# Tuning an antibody against 6-carboxy-5,6,7,8-tetrahydropterin synthase

The starting design is an antibody Fv, a paired VH and VL, with no well-defined resting place on its target, bacterial 6-carboxy-5,6,7,8-tetrahydropterin synthase. All structures and outcomes here are computed predictions, untested by experiment.

Target: MSTRIFRLTVDDHIMIAHSLQSPFFGPAQGLHGATLSIHATFERAGLDEHGVVMDIGEATGLLDQALAPLRYANLDERPEFEGTYSTTEKVIEHIAETLTSQLPEGHGLRALEVEAEEHPRARAEVRVELV

Starting design: VH: QVQLKQSGPGLVQPSQSLSITCTVSGFSLTRYSIHWVRQSPGKGLEWLGVIKVTGRKKYNTPFTSRLSINKDNSKSQVFFKMNSLQSNDTAIYYCARLEKTSVALLYYWGQGTLVTVSA VL: DILLTQSPVILSVSPGERVSFSCRASQSVAILLHWYQQRTNGSPRLLIKYSTNLESGIPSRFSGSGSGTDFTLSINSVESEDIADYYCQQSMQSPLTFGAGTKLELK

Folding the sequences together gives this model.
Amino acid sequence: MSTRIFRLTVDDHIMIAHSLQSPFFGPAQGLHGATLSIHATFERAGLDEHGVVMDIGEATGLLDQALAPLRYANLDERPEFEGTYSTTEKVIEHIAETLTSQLPEGHGLRALEVEAEEHPRARAEVRVELV
Amino acid sequence: QVQLKQSGPGLVQPSQSLSITCTVSGFSLTRYSIHWVRQSPGKGLEWLGVIKVTGRKKYNTPFTSRLSINKDNSKSQVFFKMNSLQSNDTAIYYCARLEKTSVALLYYWGQGTLVTVSA
Amino acid sequence: DILLTQSPVILSVSPGERVSFSCRASQSVAILLHWYQQRTNGSPRLLIKYSTNLESGIPSRFSGSGSGTDFTLSINSVESEDIADYYCQQSMQSPLTFGAGTKLELK
Repeated sequence: MSTRIFRLTVDDHIMIAHSLQSPFFGPAQGLHGATLSIHATFERAGLDEHGVVMDIGEATGLLDQALAPLRYANLDERPEFEGTYSTTEKVIEHIAETLTSQLPEGHGLRALEVEAEEHPRARAEVRVELV
Repeated sequence: QVQLKQSGPGLVQPSQSLSITCTVSGFSLTRYSIHWVRQSPGKGLEWLGVIKVTGRKKYNTPFTSRLSINKDNSKSQVFFKMNSLQSNDTAIYYCARLEKTSVALLYYWGQGTLVTVSA
Repeated sequence: DILLTQSPVILSVSPGERVSFSCRASQSVAILLHWYQQRTNGSPRLLIKYSTNLESGIPSRFSGSGSGTDFTLSINSVESEDIADYYCQQSMQSPLTFGAGTKLELK
């Protein structure tokens, strides 16, 4: 009998300012604003005793808490991005680390994914294996 | 192994300058910023400022007029200077580094430099 | 600046007792509240990050809780090595700020 994999995704967004100070990034070397659409996906093998992956309110709250320090922030001034370029990939890596650290004890999840879209034609994603 | 080792004066007379050198090993100053924190009986732990990997500085507002942080990447040294010391500047001064670039937590601390400003 | 208020100033307990340390922020810091231990003549040592996450190598008798403005550090059975000062610190906004500390002592 195969195990079904269930996924719950919750969405939010952040507005940031940042600069990517390398010739590689061209115009993005200057300080500029960006809106990132953020999708957090929680993945579970099977369902819990209530027939869900996890409580949607809890999932939404965890994402809101993880995004709080980034809302309307200049990432050039945030310690979380010192010594690196605050690329979309680095931002979602940070969000994923925060979400992973805040998962409740006994959550039963096998993976967590964070996806961000800055432009309609491109998105980045990070996956964290929890088992 | 990440280490931050501090040197500098123990006793300073009023109105004089404080200079502390933080020598780092196990990582590069081109990849990590160095933060400065002091601990005093009157105000406890206070964040003083940071020198970023690019050499840019950010100082806590009360200290902007008398604090100067510089570094030499090739020597793995950060230089902390504070002018016009008074008795309430008596404190242990620390240099510190974040745990890693994606985590905003002061994890690696120097041993501290006790600075006493004589009356 | 975000003010962190720790209470009480001093905790006096017997070994094996449960203790709790309080930290209240002047505005929401979400989960960006961290706890440090400082033993006599030592540098601050990170215990708990992001309100609840025990740092690697820290004994499981330590735990943290809270979000927003009210935070608690707990030791479920105090040991003599736990005698130290305990500080909360927020990283929600610059400047980073610390609480004034709570001293843990044995009776």

Numbering runs sequentially along each chain. Antibody residues carry VH or VL, and all others belong to the target.

## 1. VL A30K

VL A30K puts a long, positive side chain in CDR-L1, where the alanine has no known partner. Per the run, it appears to compromise predicted binding. The Fv still cannot be placed reliably, so contacts offer no explanation.

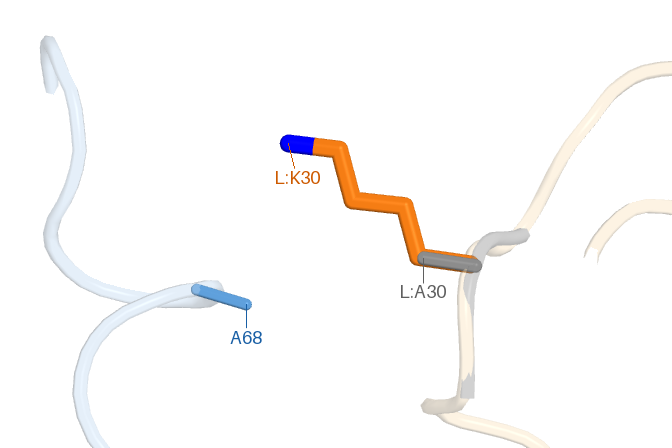
VL A30K near target A68, with the old binder laid onto the new pose, the old side chain gray, the new one orange and the target blue. Only one of the repeated predictions is pictured each time, with dashes for its possible hydrogen bonds; the text counts only contacts that most of the models share.

## 2. VH V50S, V53L and S102L

VH V50S and V53L make one CDR-H2 valine polar and enlarge another, while VH S102L makes CDR-H3 greasier. None of the old residues has an assignable contact. Per the model, the trio probably lowers affinity. Placement stays uncertain, and no single mutation can be blamed.

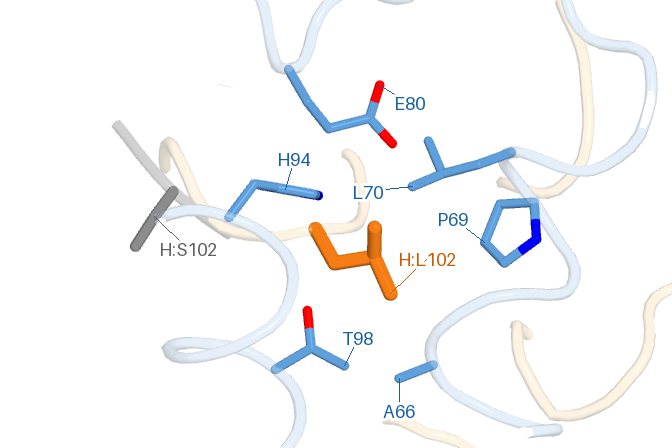
VH S102L with target P69, E80, H94 and T98, the old binder laid onto the new pose.

## 3. VH R56K, VH S102Y and VL S91E

These keep a positive charge in CDR-H2, add a ring to CDR-H3 and put an acid in CDR-L3, all at positions without known partners. Here is the call: predicted binding is down. No dependable interface emerges to say why.

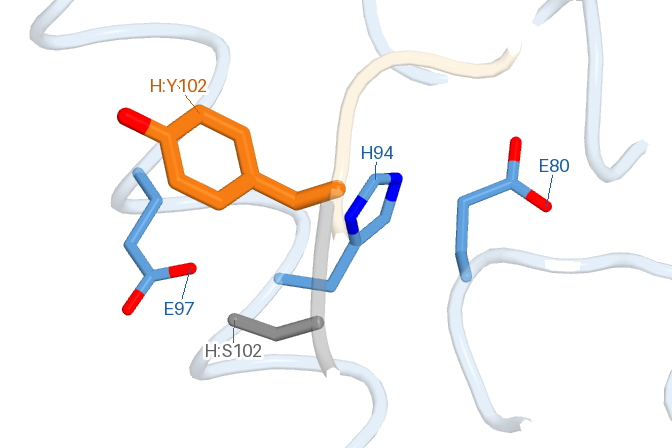
VH S102Y beside target E80, H94 and E97.

## 4. VH L98S

VH L98S trades a CDR-H3 leucine, its contacts unknown, for a small polar residue. In silico, this should lower affinity. The leucine may support the loop, but the Fv's position is too uncertain to tell.

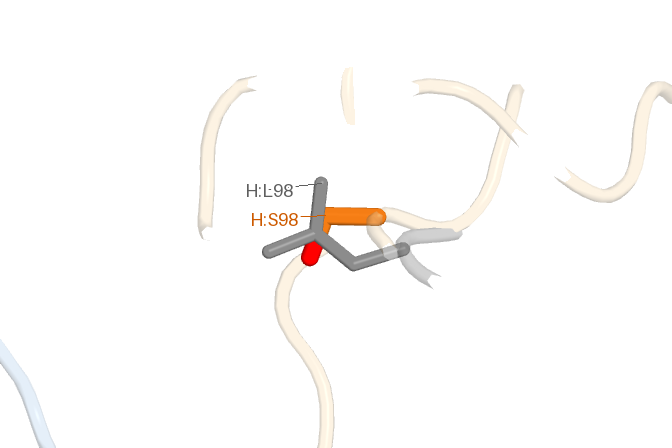
VH L98S, with the old binder laid onto the new pose and no target residue near enough to draw.

## 5. VH K100R, VL I31R and VL S91G

Arginines enter CDR-H3 and CDR-L1, and a flexible glycine enters CDR-L3, again with no established contacts to disturb. Per the run, the combination appears to weaken predicted binding. The complex remains unresolved, as does the cause.

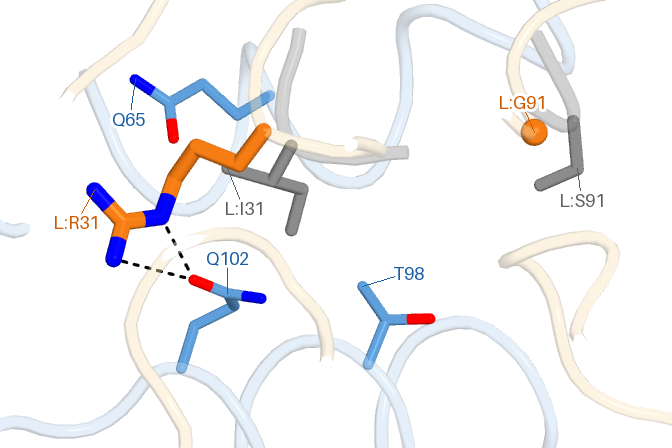
VL I31R and S91G with target Q65, T98 and Q102.

## 6. VL M92E

VL M92E turns a hydrophobic CDR-L3 residue with no known partner into an acid. Per the model, affinity probably falls, and the starting design remains the best so far. A negative charge may be unwelcome on this acid-rich target, though there is no trustworthy structure to confirm that.

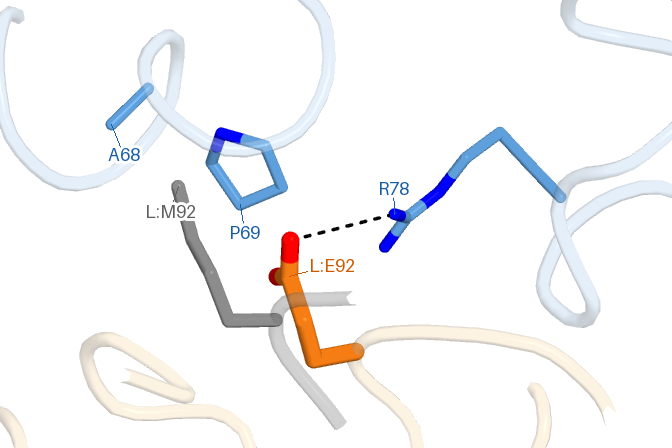
VL M92E near target A68, P69 and R78.

## 7. VL N53A

VL N53A trims a CDR-L2 asparagine, also without assignable contacts, to a methyl group. Here is the call: predicted binding is sharply up, making this the best design so far.

The Fv now settles against the target's helices and the loop around P79. VL A53 only grazes target S101, too little to explain the gain. Perhaps removing a larger polar group lets CDR-L2 approach the helix.

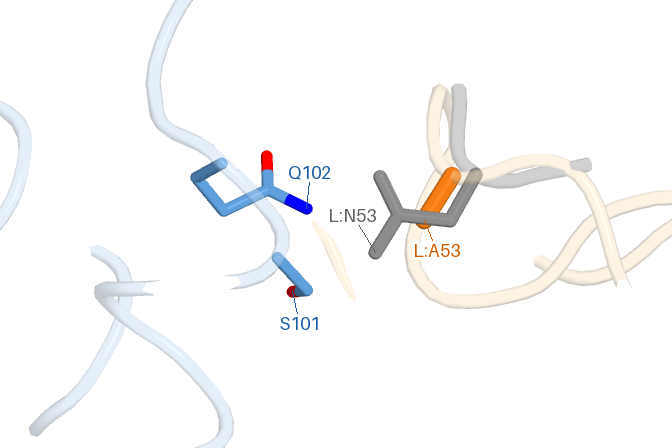
VL N53A beside target S101 and Q102.

## 8. VH L98N, VH V103M and VL Y50L

In CDR-H3, VH L98 rests on target P79, and VH V103 brushes E80 and E97. In CDR-L2, VL Y50 makes a backbone hydrogen bond to Q102. In silico, replacing them with asparagine, methionine and leucine should lower affinity greatly.

The defined binding mode disappears. Losing a hydrophobic partner for P79 or the tyrosine ring could be responsible, as could crowding by methionine.

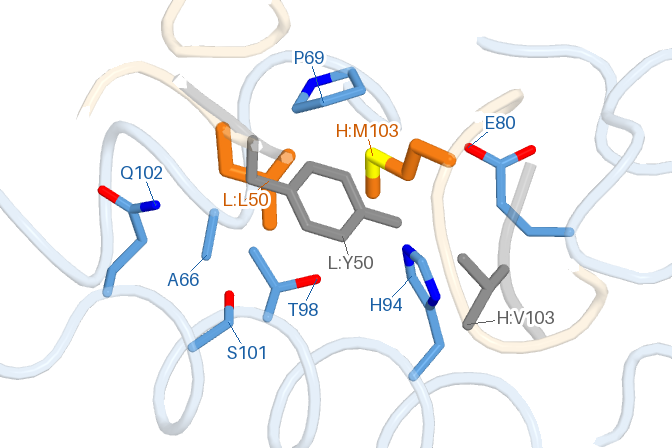
VL Y50L and VH V103M amid target E80, H94, T98, S101 and Q102.

## 9. VH S33A, VH K52R and VL M92L

VH S33 in CDR-H1 hydrogen-bonds to target E82, and VH K52 in CDR-H2 forms a salt bridge with E77. VL M92 lies against A68 and P69, with a backbone hydrogen bond to R78. Per the run, these modest-looking swaps appear to compromise predicted binding severely.

Again the Fv loses its footing. Alanine lacks the hydroxyl for E82, and branched leucine may fit less well than flexible methionine, but neither effect is isolated.

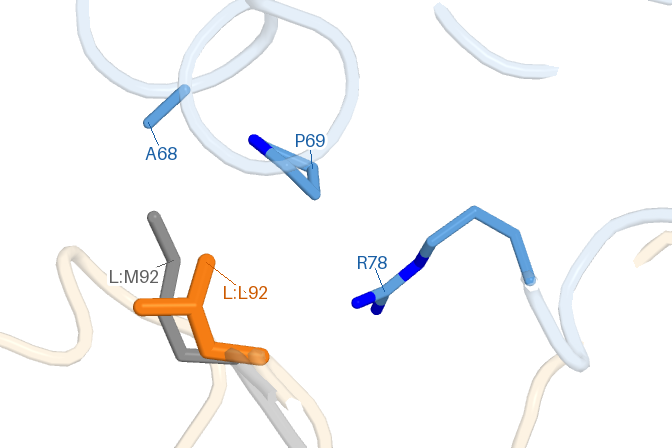
VL M92L with target A68, P69 and R78.

## 10. VH S102P

VH S102 in CDR-H3 makes a backbone hydrogen bond to target H94 and also hydrogen-bonds to E97. Per the model, proline here probably lowers affinity by a wide margin.

It only skims E97. VL Y50 gains contact with T98, but the salt bridges from VH K58 to E77 and VH K100 to E97 vanish. Proline has no hydroxyl or backbone NH and restricts the loop's shape, which likely explains the damage.

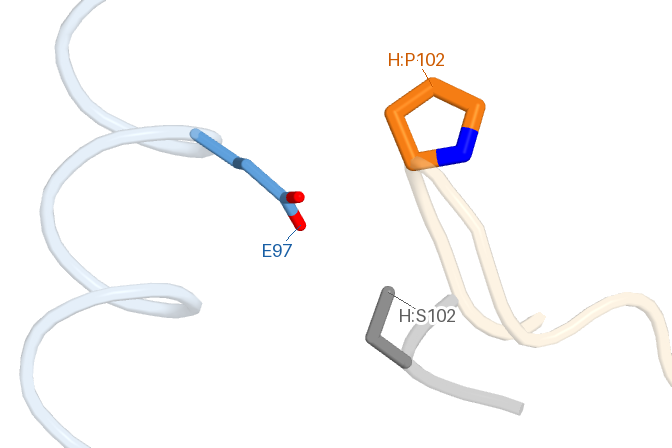
VH S102P near target E97, with the old binder laid onto the new pose.

## 11. VL L32Y and T52K

VL L32 in CDR-L1 leans on target P69, and VL T52 in CDR-L2 hydrogen-bonds to Q102. Here is the call for tyrosine and lysine: predicted binding is far up, and both join the best design so far.

VL Y32 nestles against A66, P69 and H94, hydrogen-bonding to H94 and the A66 backbone. VL K52 lies along Q102 and bonds to its backbone, while VL A30 picks up Q65. Tyrosine's ring and hydroxyl seem suited to bridging the helices, though lysine may share the credit.

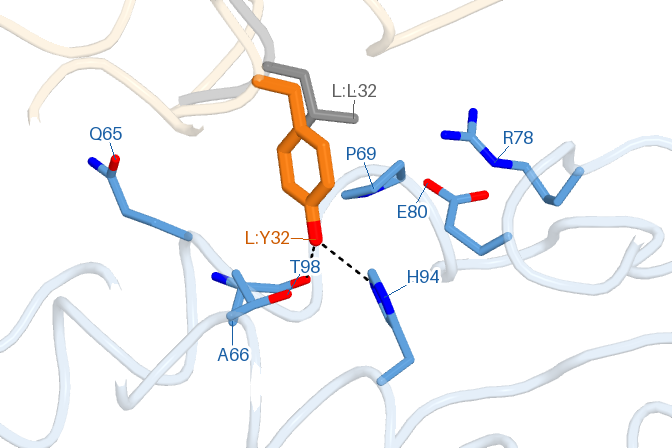
VL L32Y among target A66, P69, H94 and T98.

## 12. VH K52R and VL Y32M

VH K52 pairs with target E77 and hydrogen-bonds to the D76 backbone, while VL Y32 spans A66, P69 and H94. In silico, these mutations should lower affinity.

Arginine keeps the salt bridge but drops the D76 bond. Methionine retains only P69, and VL A30 loses Q65. This fits the idea that VL position 32 needs more than hydrophobic bulk, although arginine may contribute to the loss.

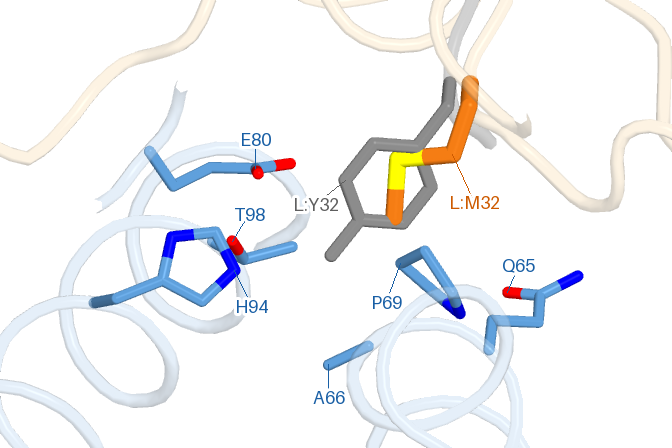
VL Y32M with target A66, P69, H94 and T98.

## 13. VH V103S, VL A30Y and VL I31N

VH V103 grazes target E97. In CDR-L1, VL A30 touches Q65, and VL I31 touches Q65 and Q102. Per the run, the trio appears to boost predicted binding, and all three enter the best design so far.

The Fv repositions. VL Y30 covers A68 and P69, VL N31 keeps Q102, and VH S103 lightly meets P79, E80 and E97. Target E82 exchanges VH S33 and H35 for VH K52 and a salt bridge with VH K58, while VH E99 ends up near the like-charged E97. A ring over nonpolar A68 and P69 is a plausible benefit, but it is not tested alone.

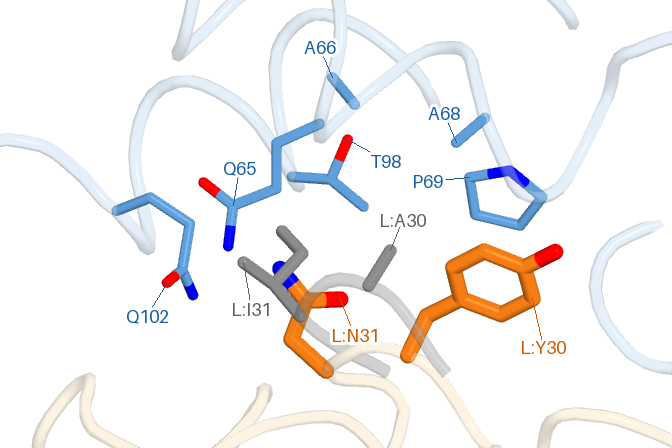
VL I31N and A30Y near target Q65, A68, P69 and Q102.

## 14. VH R31N, T101V and S102P

VH R31 in CDR-H1 just reaches target G83, VH T101 brushes E93, and VH S102 keeps its backbone bond to H94. Per the model, these mutations probably cut affinity steeply.

All three replacements make only glancing contacts, and the H94 bond is gone. The Fv moves, gaining bonds to E82 and D76 but losing the VH K58 salt bridge and VL Y30's hold on P69. Given design 10, proline is the leading suspect.

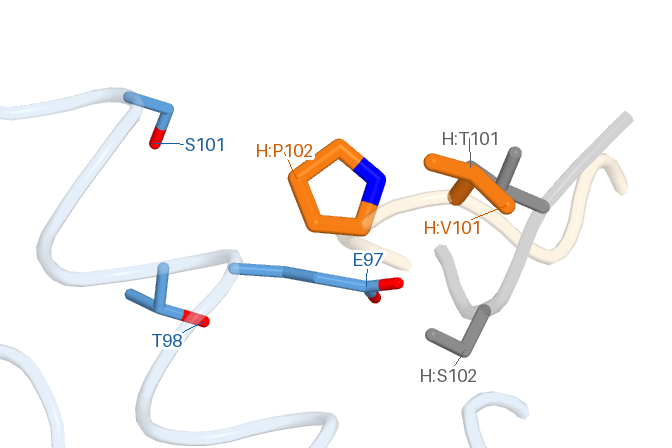
VH S102P and T101V with target E97, T98 and S101, the old binder laid onto the new pose.

## 15. VH K58I

VH K58I removes the CDR-H2 charge that pairs with target E82. Here is the call: predicted binding is flat, and the mutation is not kept.

Isoleucine settles against E77 as the Fv adjusts. VH S33 and H35 regain hydrogen bonds to E82, and VH E99 moves away from E97. Those gains may offset losing the salt bridge, VH S102's bond to H94 and VL Y30's contact with P69.

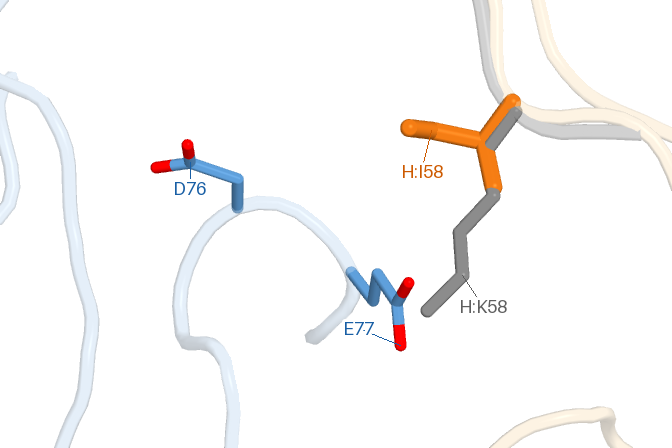
VH K58I near target D76 and E77, with the old binder laid onto the new pose.

## 16. VH K52R and S102P

VH K52 rests against target E82, and VH S102 bonds to H94 through its backbone. In silico, arginine and proline here should lower affinity substantially.

Arginine forms a salt bridge with E82, touches E77 and bonds to the D76 backbone. Yet proline only brushes H94, and in the altered arrangement VL Y30 leaves P69. Since design 15 tolerates losing the same H94 bond and P69 contact, proline's effect on loop shape may be the larger problem.

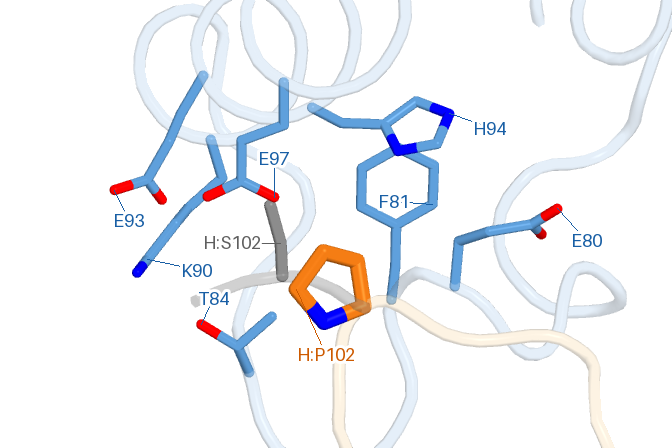
VH S102P among target E80, E93, H94 and E97.

## What this target wants

Design 13 is the best overall, with a confidently modelled interface and far better predicted binding than the start. It carries VH V103S and VL A30Y, I31N, L32Y, T52K and N53A.

Final design: VH: QVQLKQSGPGLVQPSQSLSITCTVSGFSLTRYSIHWVRQSPGKGLEWLGVIKVTGRKKYNTPFTSRLSINKDNSKSQVFFKMNSLQSNDTAIYYCARLEKTSSALLYYWGQGTLVTVSA VL: DILLTQSPVILSVSPGERVSFSCRASQSVYNYLHWYQQRTNGSPRLLIKYSKALESGIPSRFSGSGSGTDFTLSINSVESEDIADYYCQQSMQSPLTFGAGTKLELK

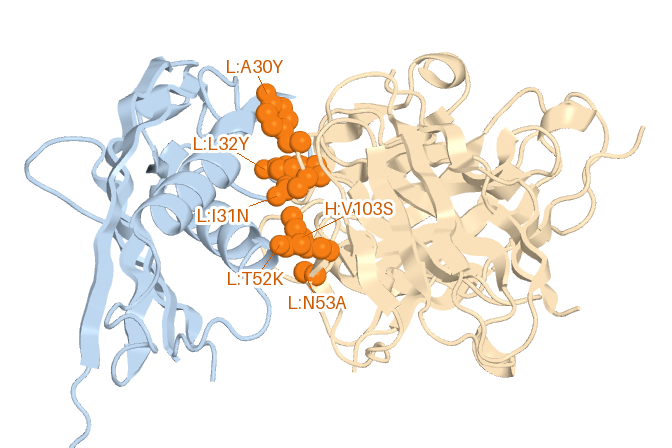
The final complex, with the target pale blue, the binder pale orange and side chains that differ from the start as orange spheres.

The predictions favor aromatic VL residues on the target's helices: Y30 over A68 and P69, Y32 against P69 and T98 with a hydrogen bond to H94, and Y50 along E97, T98 and S101. They favor a small VL A53 beside S101, the only gain traced to a single mutation, with polar VL N31 and K52 meeting Q102.

On the neighboring loop, hydrophobic VL M92, VL L96 and VH A104 cover P69, R78 and P79. Target E82 takes positive or hydrogen-bonding partners, though the VH K58 salt bridge is replaceable. VH R56 adds a hydrogen bond to Q21.

Above all, the predictions favor keeping serine at VH 102, beside H94, and avoiding proline there. More tentatively, they argue against methionine at VL 32, arginine at VH 52, an acid at VL 92 and polar replacements for VH L98.